Client: What surface does the binder cover on this target, a 2OG-Fe(II) oxygenase family protein from Corynebacterium belfantii?

Consultant: A largely hydrophobic stretch of helices, strands and loops, with a few charged residues. The structures and binding effects, however plausible, are only predictions.

Client: Here is the target: MTQITTWSEERWALRSDNSVALVDKQEFEATPASLRFSYSDSLRAGVEPALAVRDLLSGIRSRDVADAFSHAYGSKIEYKSSDVARYRYGHYLRRHADTFADRVFGVLTFLSPDWSHSHGGELVVEAPDGSVDCIAPEPGALAMLPIQPGFQHLVSRIRTSDWVRFSVASHFSKGESDFSKADAGEII

And the starting binder, a 63-residue minibinder: MRVVVVNVRKAPRRLKRLYLEFLEKAAERAKEEGPGGDPDDPAAAIVAFAERLKEEVEKEEEE

Predicted structure:
Amino acid sequence: MTQITTWSEERWALRSDNSVALVDKQEFEATPASLRFSYSDSLRAGVEPALAVRDLLSGIRSRDVADAFSHAYGSKIEYKSSDVARYRYGHYLRRHADTFADRVFGVLTFLSPDWSHSHGGELVVEAPDGSVDCIAPEPGALAMLPIQPGFQHLVSRIRTSDWVRFSVASHFSKGESDFSKADAGEII
Amino acid sequence: MRVVVVNVRKAPRRLKRLYLEFLEKAAERAKEEGPGGDPDDPAAAIVAFAERLKEEVEKEEEE
Repeated sequence: MTQITTWSEERWALRSDNSVALVDKQEFEATPASLRFSYSDSLRAGVEPALAVRDLLSGIRSRDVADAFSHAYGSKIEYKSSDVARYRYGHYLRRHADTFADRVFGVLTFLSPDWSHSHGGELVVEAPDGSVDCIAPEPGALAMLPIQPGFQHLVSRIRTSDWVRFSVASHFSKGESDFSKADAGEII
Repeated sequence: MRVVVVNVRKAPRRLKRLYLEFLEKAAERAKEEGPGGDPDDPAAAIVAFAERLKEEVEKEEEE
């Protein structure tokens, strides 16, 4: 049986204060841009991805990967979760900071071949000192996003309809971390 | 360690090798199960990623 990854639906999200609301496309487009948060497809928890994606996720969550990060970071690092995301024409993620208290960084794995500058979908990371990294979403790129005060990031709009941006955003935390009550659904 | 932005091309060799191991397994699975080239199928994208990363690792080992 051929396995096909199923996307639950296009996500149209608005963000105000500490909440994220899913809305339909019409409401999203009628809302001022300052409240628009994201515009992407997402693989949700409870949806079984294709076996190859499961193998990828199993590798990312392995003890060996967490140990490599723990060694480099200087303290115990644990895998927490992954989001598998698809950005199609017109999709983007607005500039924001991740606010989850228990996470230390996210790791982005980019899975879309044949990227060119005309496609868009760059990951832009702004550091507290004002420096900016713009990361092309090419196969073989692996970005680490700090989840710390003063960092912000965005995904630039996809500009063509004949290319899609696939990514896996995997989040890591310090061992024995507790989640805060201010958690919001943030997708990278 | 300070938190830094990491590109696979600049990542420590140990991390690249770990990634390549599980990406190759995932790529083999994707080749067995599905048609290649479907832009809406992330399994095909995994095959492309594994092939690109393998090329990068091989270039580094030749240096």

The binder's Arg29 forms a salt bridge with the target's Asp55 and touches Leu51 and Ala52, while its Asp41 grazes Gln3 and Phe166. What do phenylalanine in place of Arg29 and glutamate in place of Asp41 do to affinity?

Consultant: Lower it, in the prediction. No reliable binding arrangement emerges. Losing the salt bridge may matter, but the mutations are not separated.

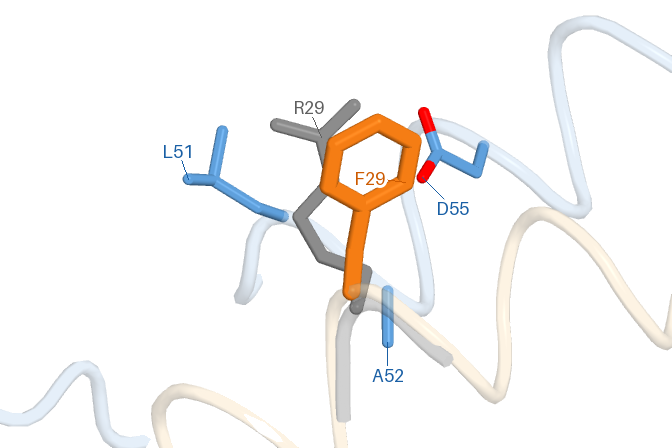
Phenylalanine in place of Arg29, overlaid on the earlier pose near Leu51, Ala52 and Asp55, with the old side chain gray, the new orange and the target blue. The close-ups each come from a single predicted structure, whose polar contacts are dashed; some don't hold up in repeat predictions, and the text doesn't count them.

Client: Phe22 rests on the target's Leu56, Gly59 and Ile60, and Pro42 on its Thr5, Val53 and Phe166. Do tryptophan in place of Phe22 and valine in place of Pro42 reduce the hold?

Consultant: Yes, the predicted hold is reduced. The binder's placement is uncertain, leaving no contacts to explain why.

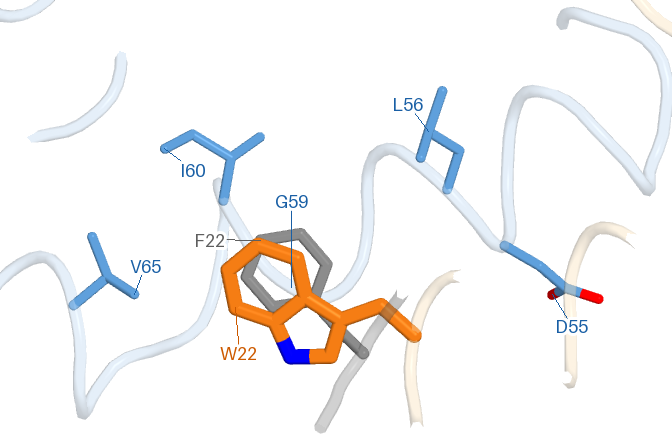
Tryptophan in place of Phe22, by the target's Leu56, Gly59 and Ile60.

Client: Val5 touches the target's Ile135, and Pro39 brushes its Val164 and Phe166. Does the mutant with alanine in place of both lose affinity?

Consultant: No, predicted affinity is preserved. Ala5 skims the target's Met144 and Pro146, and Ala39 keeps proline's faint contacts. Probably neither original contributes much here. The starting design remains the running best.

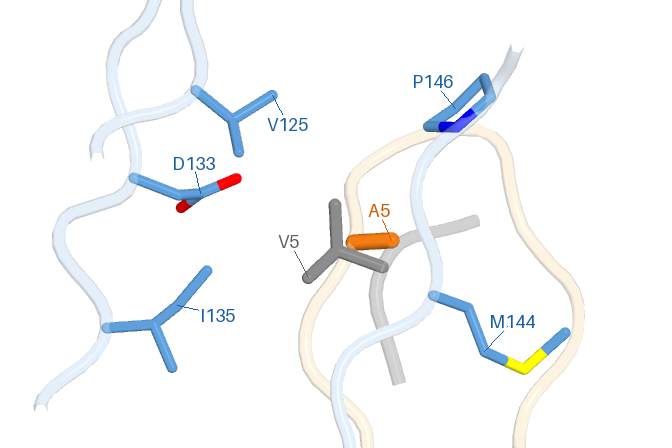
Alanine in place of Val5, by the target's Ile135, Met144 and Pro146.

Client: Ala26 sits against the target's Ala52 and Asp55, and Asp40 pairs with its Arg86. What do tyrosine in place of Ala26 and glycine in place of Asp40 do?

Consultant: They lower computed affinity, with no dependable pose. Crowding by the ring or the missing salt bridge could be responsible.

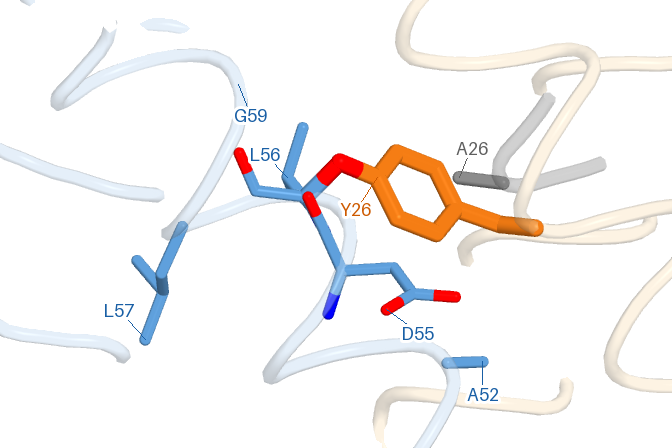
Tyrosine in place of Ala26, by the target's Ala52, Asp55 and Leu56.

Client: Do leucine in place of Phe22 and valine in place of Arg29 weaken the hold? The originals cover the target's helix from Leu51 to Ile60.

Consultant: Yes, the modelled hold weakens, and the binder finds no clear placement. Valine cannot pair with the target's Asp55, though leucine may share the blame.

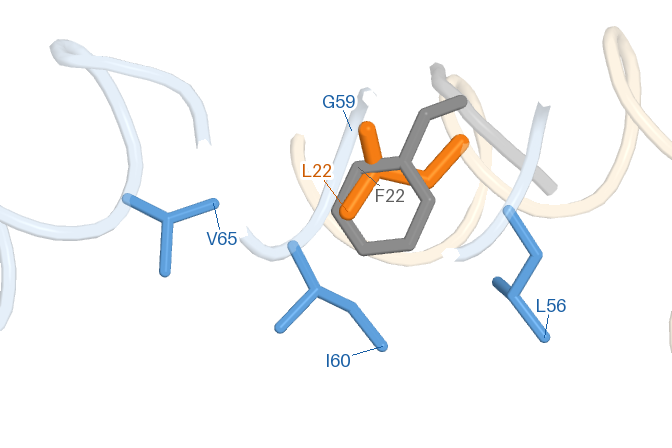
Leucine in place of Phe22, by the target's Leu56, Gly59 and Ile60.

Client: Does threonine alone in place of Phe22, the ring on the target's Leu56, Gly59 and Ile60, cost affinity?

Consultant: Yes, predicted affinity is lost, and the pose is unreliable. This design seems to need the ring's hydrophobic coverage.

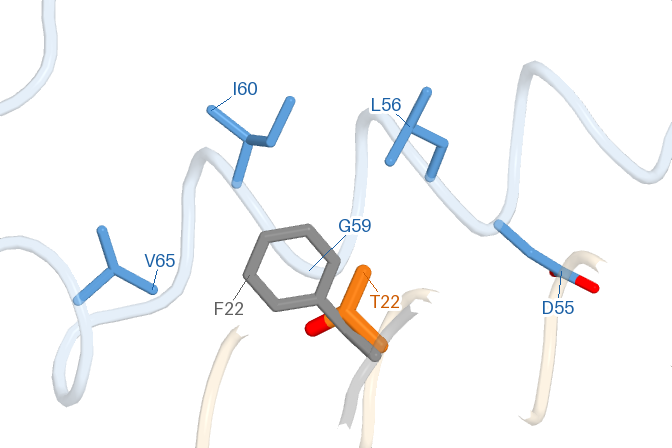
Threonine in place of Phe22, by the target's Leu56, Gly59 and Ile60.

Client: Ala45 lies against the target's Leu111. What does valine in place of Ala45 do?

Consultant: It lowers expected affinity. No trustworthy pose appears, but a branched side chain may be too bulky there.

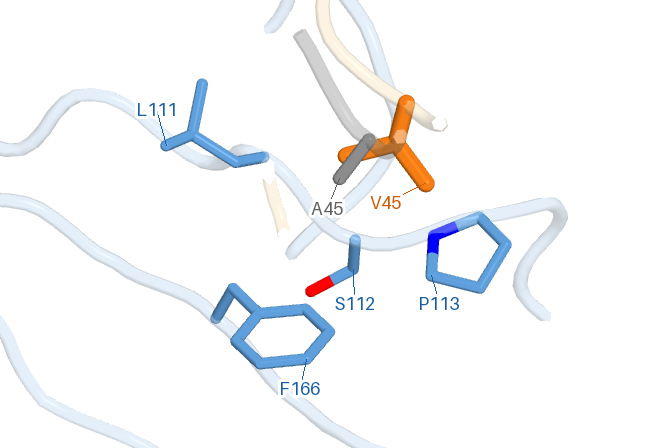
Valine in place of Ala45, by the target's Leu111, Ser112 and Pro113.

Client: Take alanine in place of Val6, glutamate in place of Arg14, methionine in place of Pro42 and glycine in place of Ala45. On the target, Val6 has a backbone hydrogen bond with Ala143 and touches Met144, Arg14 grazes Ala68 and His71, Pro42 meets Thr5, Val53 and Phe166, and Ala45 meets Leu111. Is the hold reduced?

Consultant: No, the predicted hold becomes far firmer, making this the running best. Met42 reaches the target's Trp7, Val53, Val84 and Phe166, while Gly45 skims its Leu111 to Pro113 and Pro139. Glu14 rests on the target's Ala68, and Ala6 only brushes its Leu142. Methionine may fill a hydrophobic hollow while glycine lets the helix settle, but this mutant cannot apportion credit.

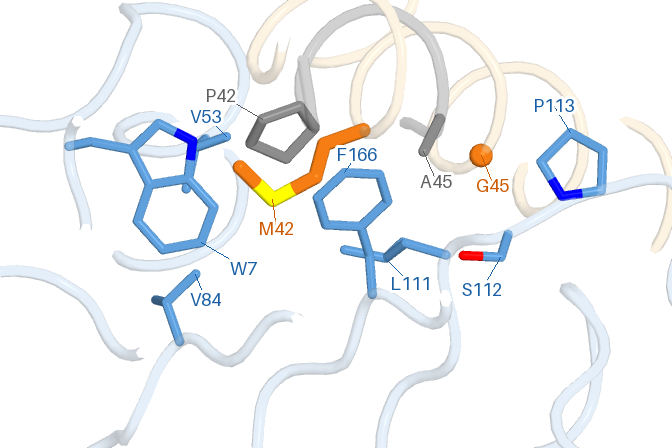
Methionine in place of Pro42 and glycine in place of Ala45, by the target's Trp7, Val53, Leu111 and Phe166.

Client: Phe22 still covers the target's Leu56, Gly59 and Ile60. Does threonine in place of Phe22 lose affinity in this background?

Consultant: Yes, modelled affinity drops. Threonine keeps the target's Leu56 and Gly59 but misses Ile60, probably leaving that greasy side chain less covered.

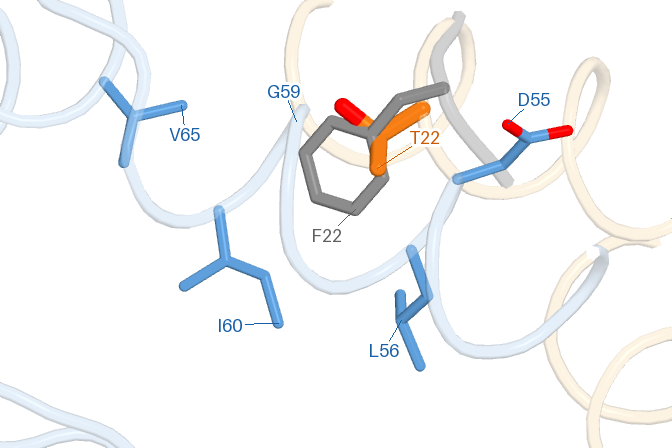
Threonine in place of Phe22, by the target's Leu56, Gly59 and Ile60.

Client: Pro39 now has no consistent contact with the target. What does phenylalanine in place of Pro39 do?

Consultant: It raises predicted affinity and joins the running best. The ring lies on the target's Thr6, Pro49 and Ala50, likely burying extra nonpolar surface. The binder's Asp38 also gains contact with the target's Phe166.

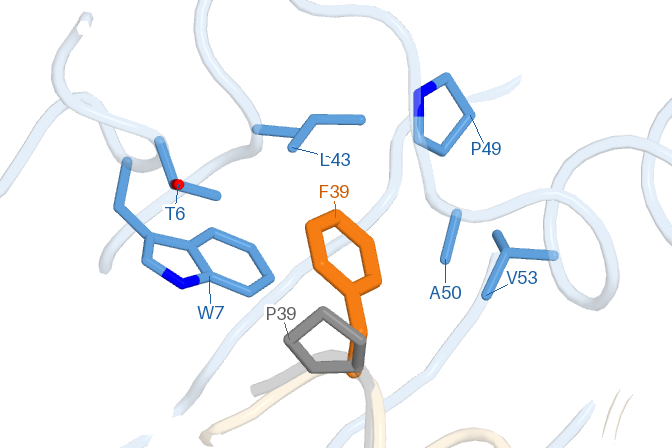
Phenylalanine in place of Pro39, by the target's Thr6, Pro49 and Ala50.

Client: Consider serine in place of Leu18, phenylalanine in place of Tyr19, lysine in place of Phe22 and valine in place of Ile46. On the target, Leu18 touches Asp64 and Val65, Tyr19 touches Leu142 and hydrogen-bonds to Thr109, Phe22 covers Leu56, Gly59 and Ile60, and Ile46 meets Ala52, Val53 and Leu56. Does the hold suffer?

Consultant: Yes, the computed hold is greatly reduced. Lys22 gains a salt bridge with the target's Asp64, but Ser18 and Val46 make only slight contact, and Phe19 loses the hydrogen bond while still packing. One charge pair apparently cannot repay those combined losses.

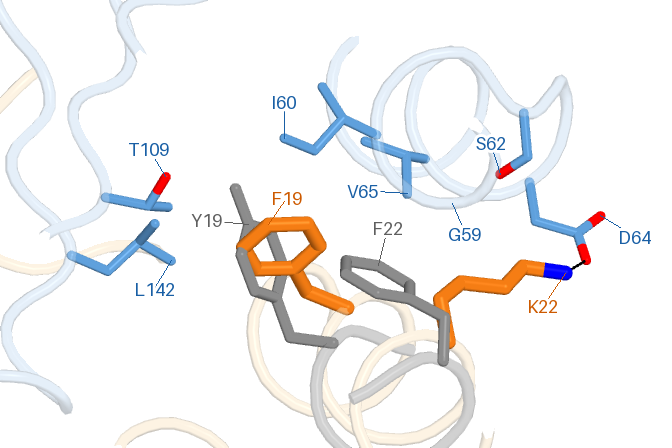
Phenylalanine in place of Tyr19 and lysine in place of Phe22, by the target's Ile60, Asp64 and Thr109.

Client: Leu15 touches the target's Phe69. Does the mutant with isoleucine in place of Leu15 lose affinity?

Consultant: No, predicted affinity is about the same, so the running best stands. Isoleucine adds the target's Ala68 and the binder shifts, gaining contacts through Val8 but losing Tyr19's hydrogen bond. These may cancel.

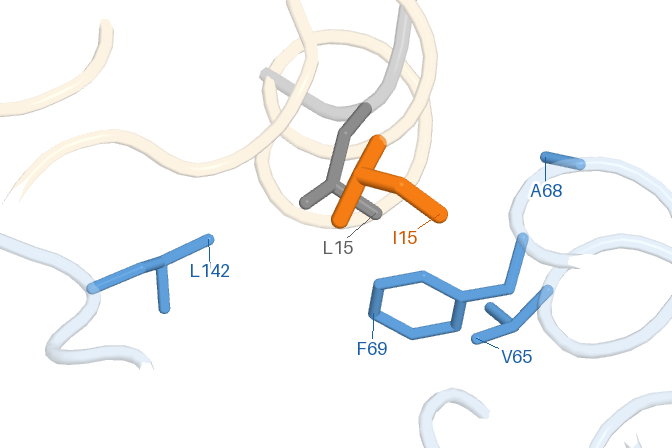
Isoleucine in place of Leu15, by the target's Ala68 and Phe69.

Client: What about phenylalanine in place of Leu15 with threonine in place of Phe22? That alters the contact with the target's Phe69 and the cover over its Leu56, Gly59 and Ile60.

Consultant: They raise predicted affinity, and both enter the running best. The binder shifts, and Phe15 nestles among the target's Ile60, Val65, Phe69, Val107 and Leu142, while Thr22 keeps Leu56 and Gly59. Since threonine alone hurts earlier designs, the new ring plausibly compensates by taking over Ile60, though it is never tried alone.

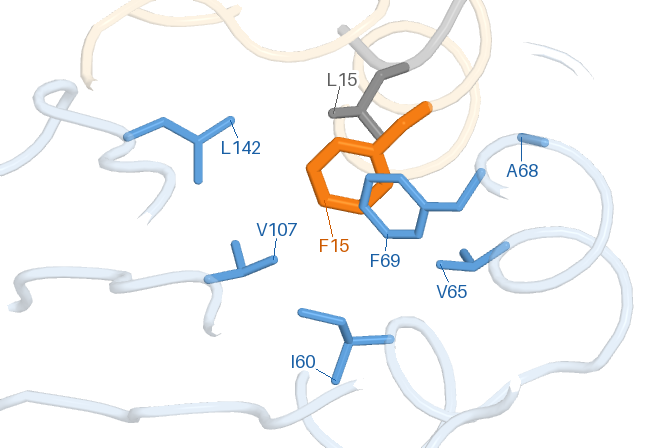
Phenylalanine in place of Leu15, by the target's Ile60, Val65, Phe69, Val107 and Leu142.

Client: Glu14 now hydrogen-bonds to the target's His71. Does glutamine in place of Glu14 reduce the hold?

Consultant: No, the modelled hold is essentially unaffected. Glutamine rests on the target's Ala68 instead, suggesting that the hydrogen bond is dispensable. The running best keeps glutamate.

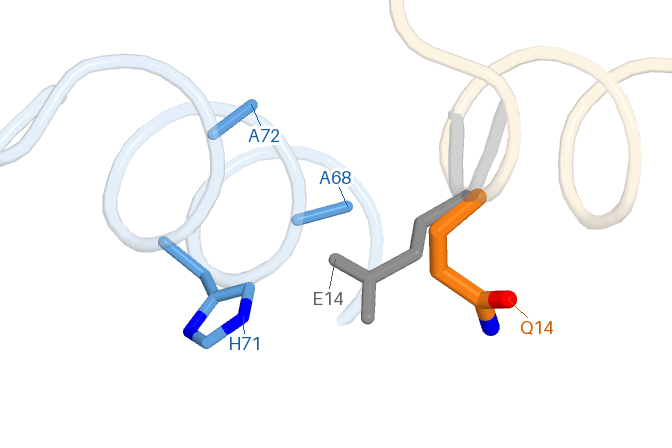
Glutamine in place of Glu14, by the target's Ala68 and His71.

Client: Leu18 touches the target's Asp64 and Val65, while Tyr19 meets its Ile60 and Leu142 and hydrogen-bonds to Thr109. Do alanine in place of Leu18 and phenylalanine in place of Tyr19 cost affinity?

Consultant: Yes, predicted affinity falls. Ala18 keeps the same partners with less bulk, and Phe19 touches the target's Gly59, Ile60 and Thr109 without a hydrogen bond. Either loss could be the cause.

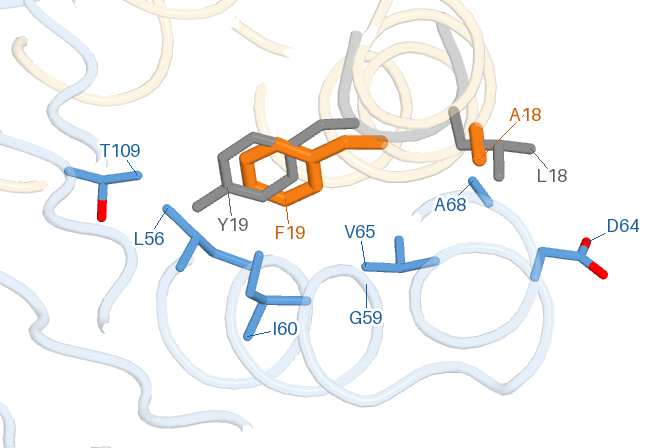
Alanine in place of Leu18 and phenylalanine in place of Tyr19, by the target's Ile60, Asp64, Val65 and Thr109.

Client: Gly45 only grazes the target's Leu111, Pro113 and Pro139. What does alanine in place of Gly45 do?

Consultant: It lowers predicted affinity sharply. The methyl presses on the target's Leu111 and Ser112, and the binder's distant Val3 and Val5 lose contacts. Even this small group may prop the helix away, consistent with valine's earlier setback.

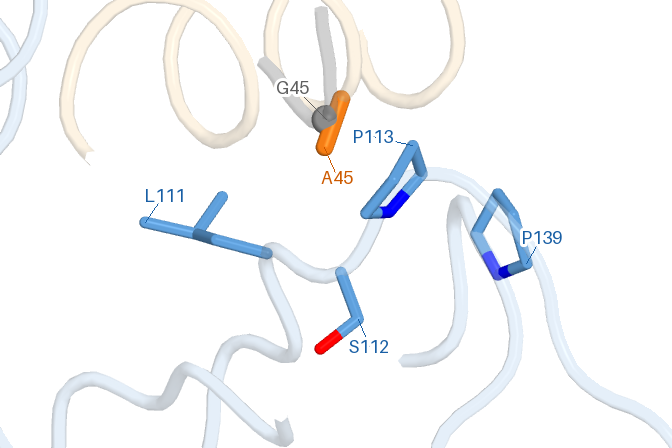
Alanine in place of Gly45, by the target's Leu111, Ser112 and Pro113.

Client: Which design is best overall?

Consultant: The one carrying Ala6, Glu14, Phe15, Thr22, Phe39, Met42 and Gly45, predicted to bind far better than the start: MRVVVANVRKAPREFKRLYLETLEKAAERAKEEGPGGDFDDMAAGIVAFAERLKEEVEKEEEE

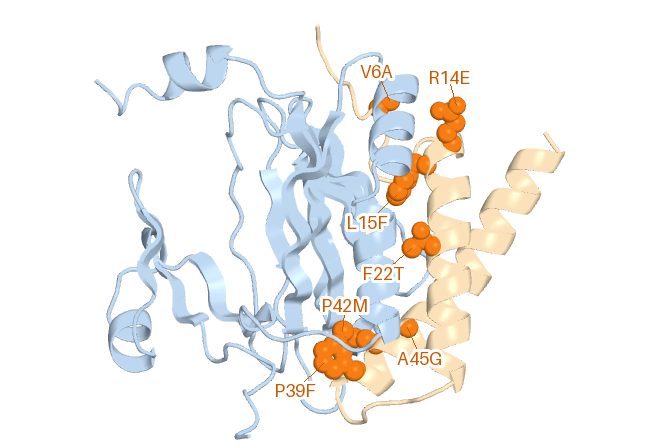
The final complex, with the target pale blue, the binder pale orange and side chains differing from the start as orange spheres.

Client: So what does this target want from a binder?

Consultant: The predictions favor broad hydrophobic packing: an aromatic ring at binder position 15 by the target's Ile60 and Phe69, another at 39 by its Pro49 and Ala50, and no side chain at 45, facing its Leu111. Methionine at 42 fits by the target's Trp7 and Phe166, though its contribution is not isolated, and Phe49 stays on the loop around the target's Pro139.

They also favor keeping the binder's Leu18 and Ile46, Tyr19 with its hydrogen bond, a small residue at 26, and Arg29 paired with the target's Asp55, although that evidence comes from combined mutations. Position 14 accepts glutamate or glutamine. Avoid bulk at 45, trading several packing contacts for a salt bridge, and removing the ring at 22 unless another covers the target's Ile60.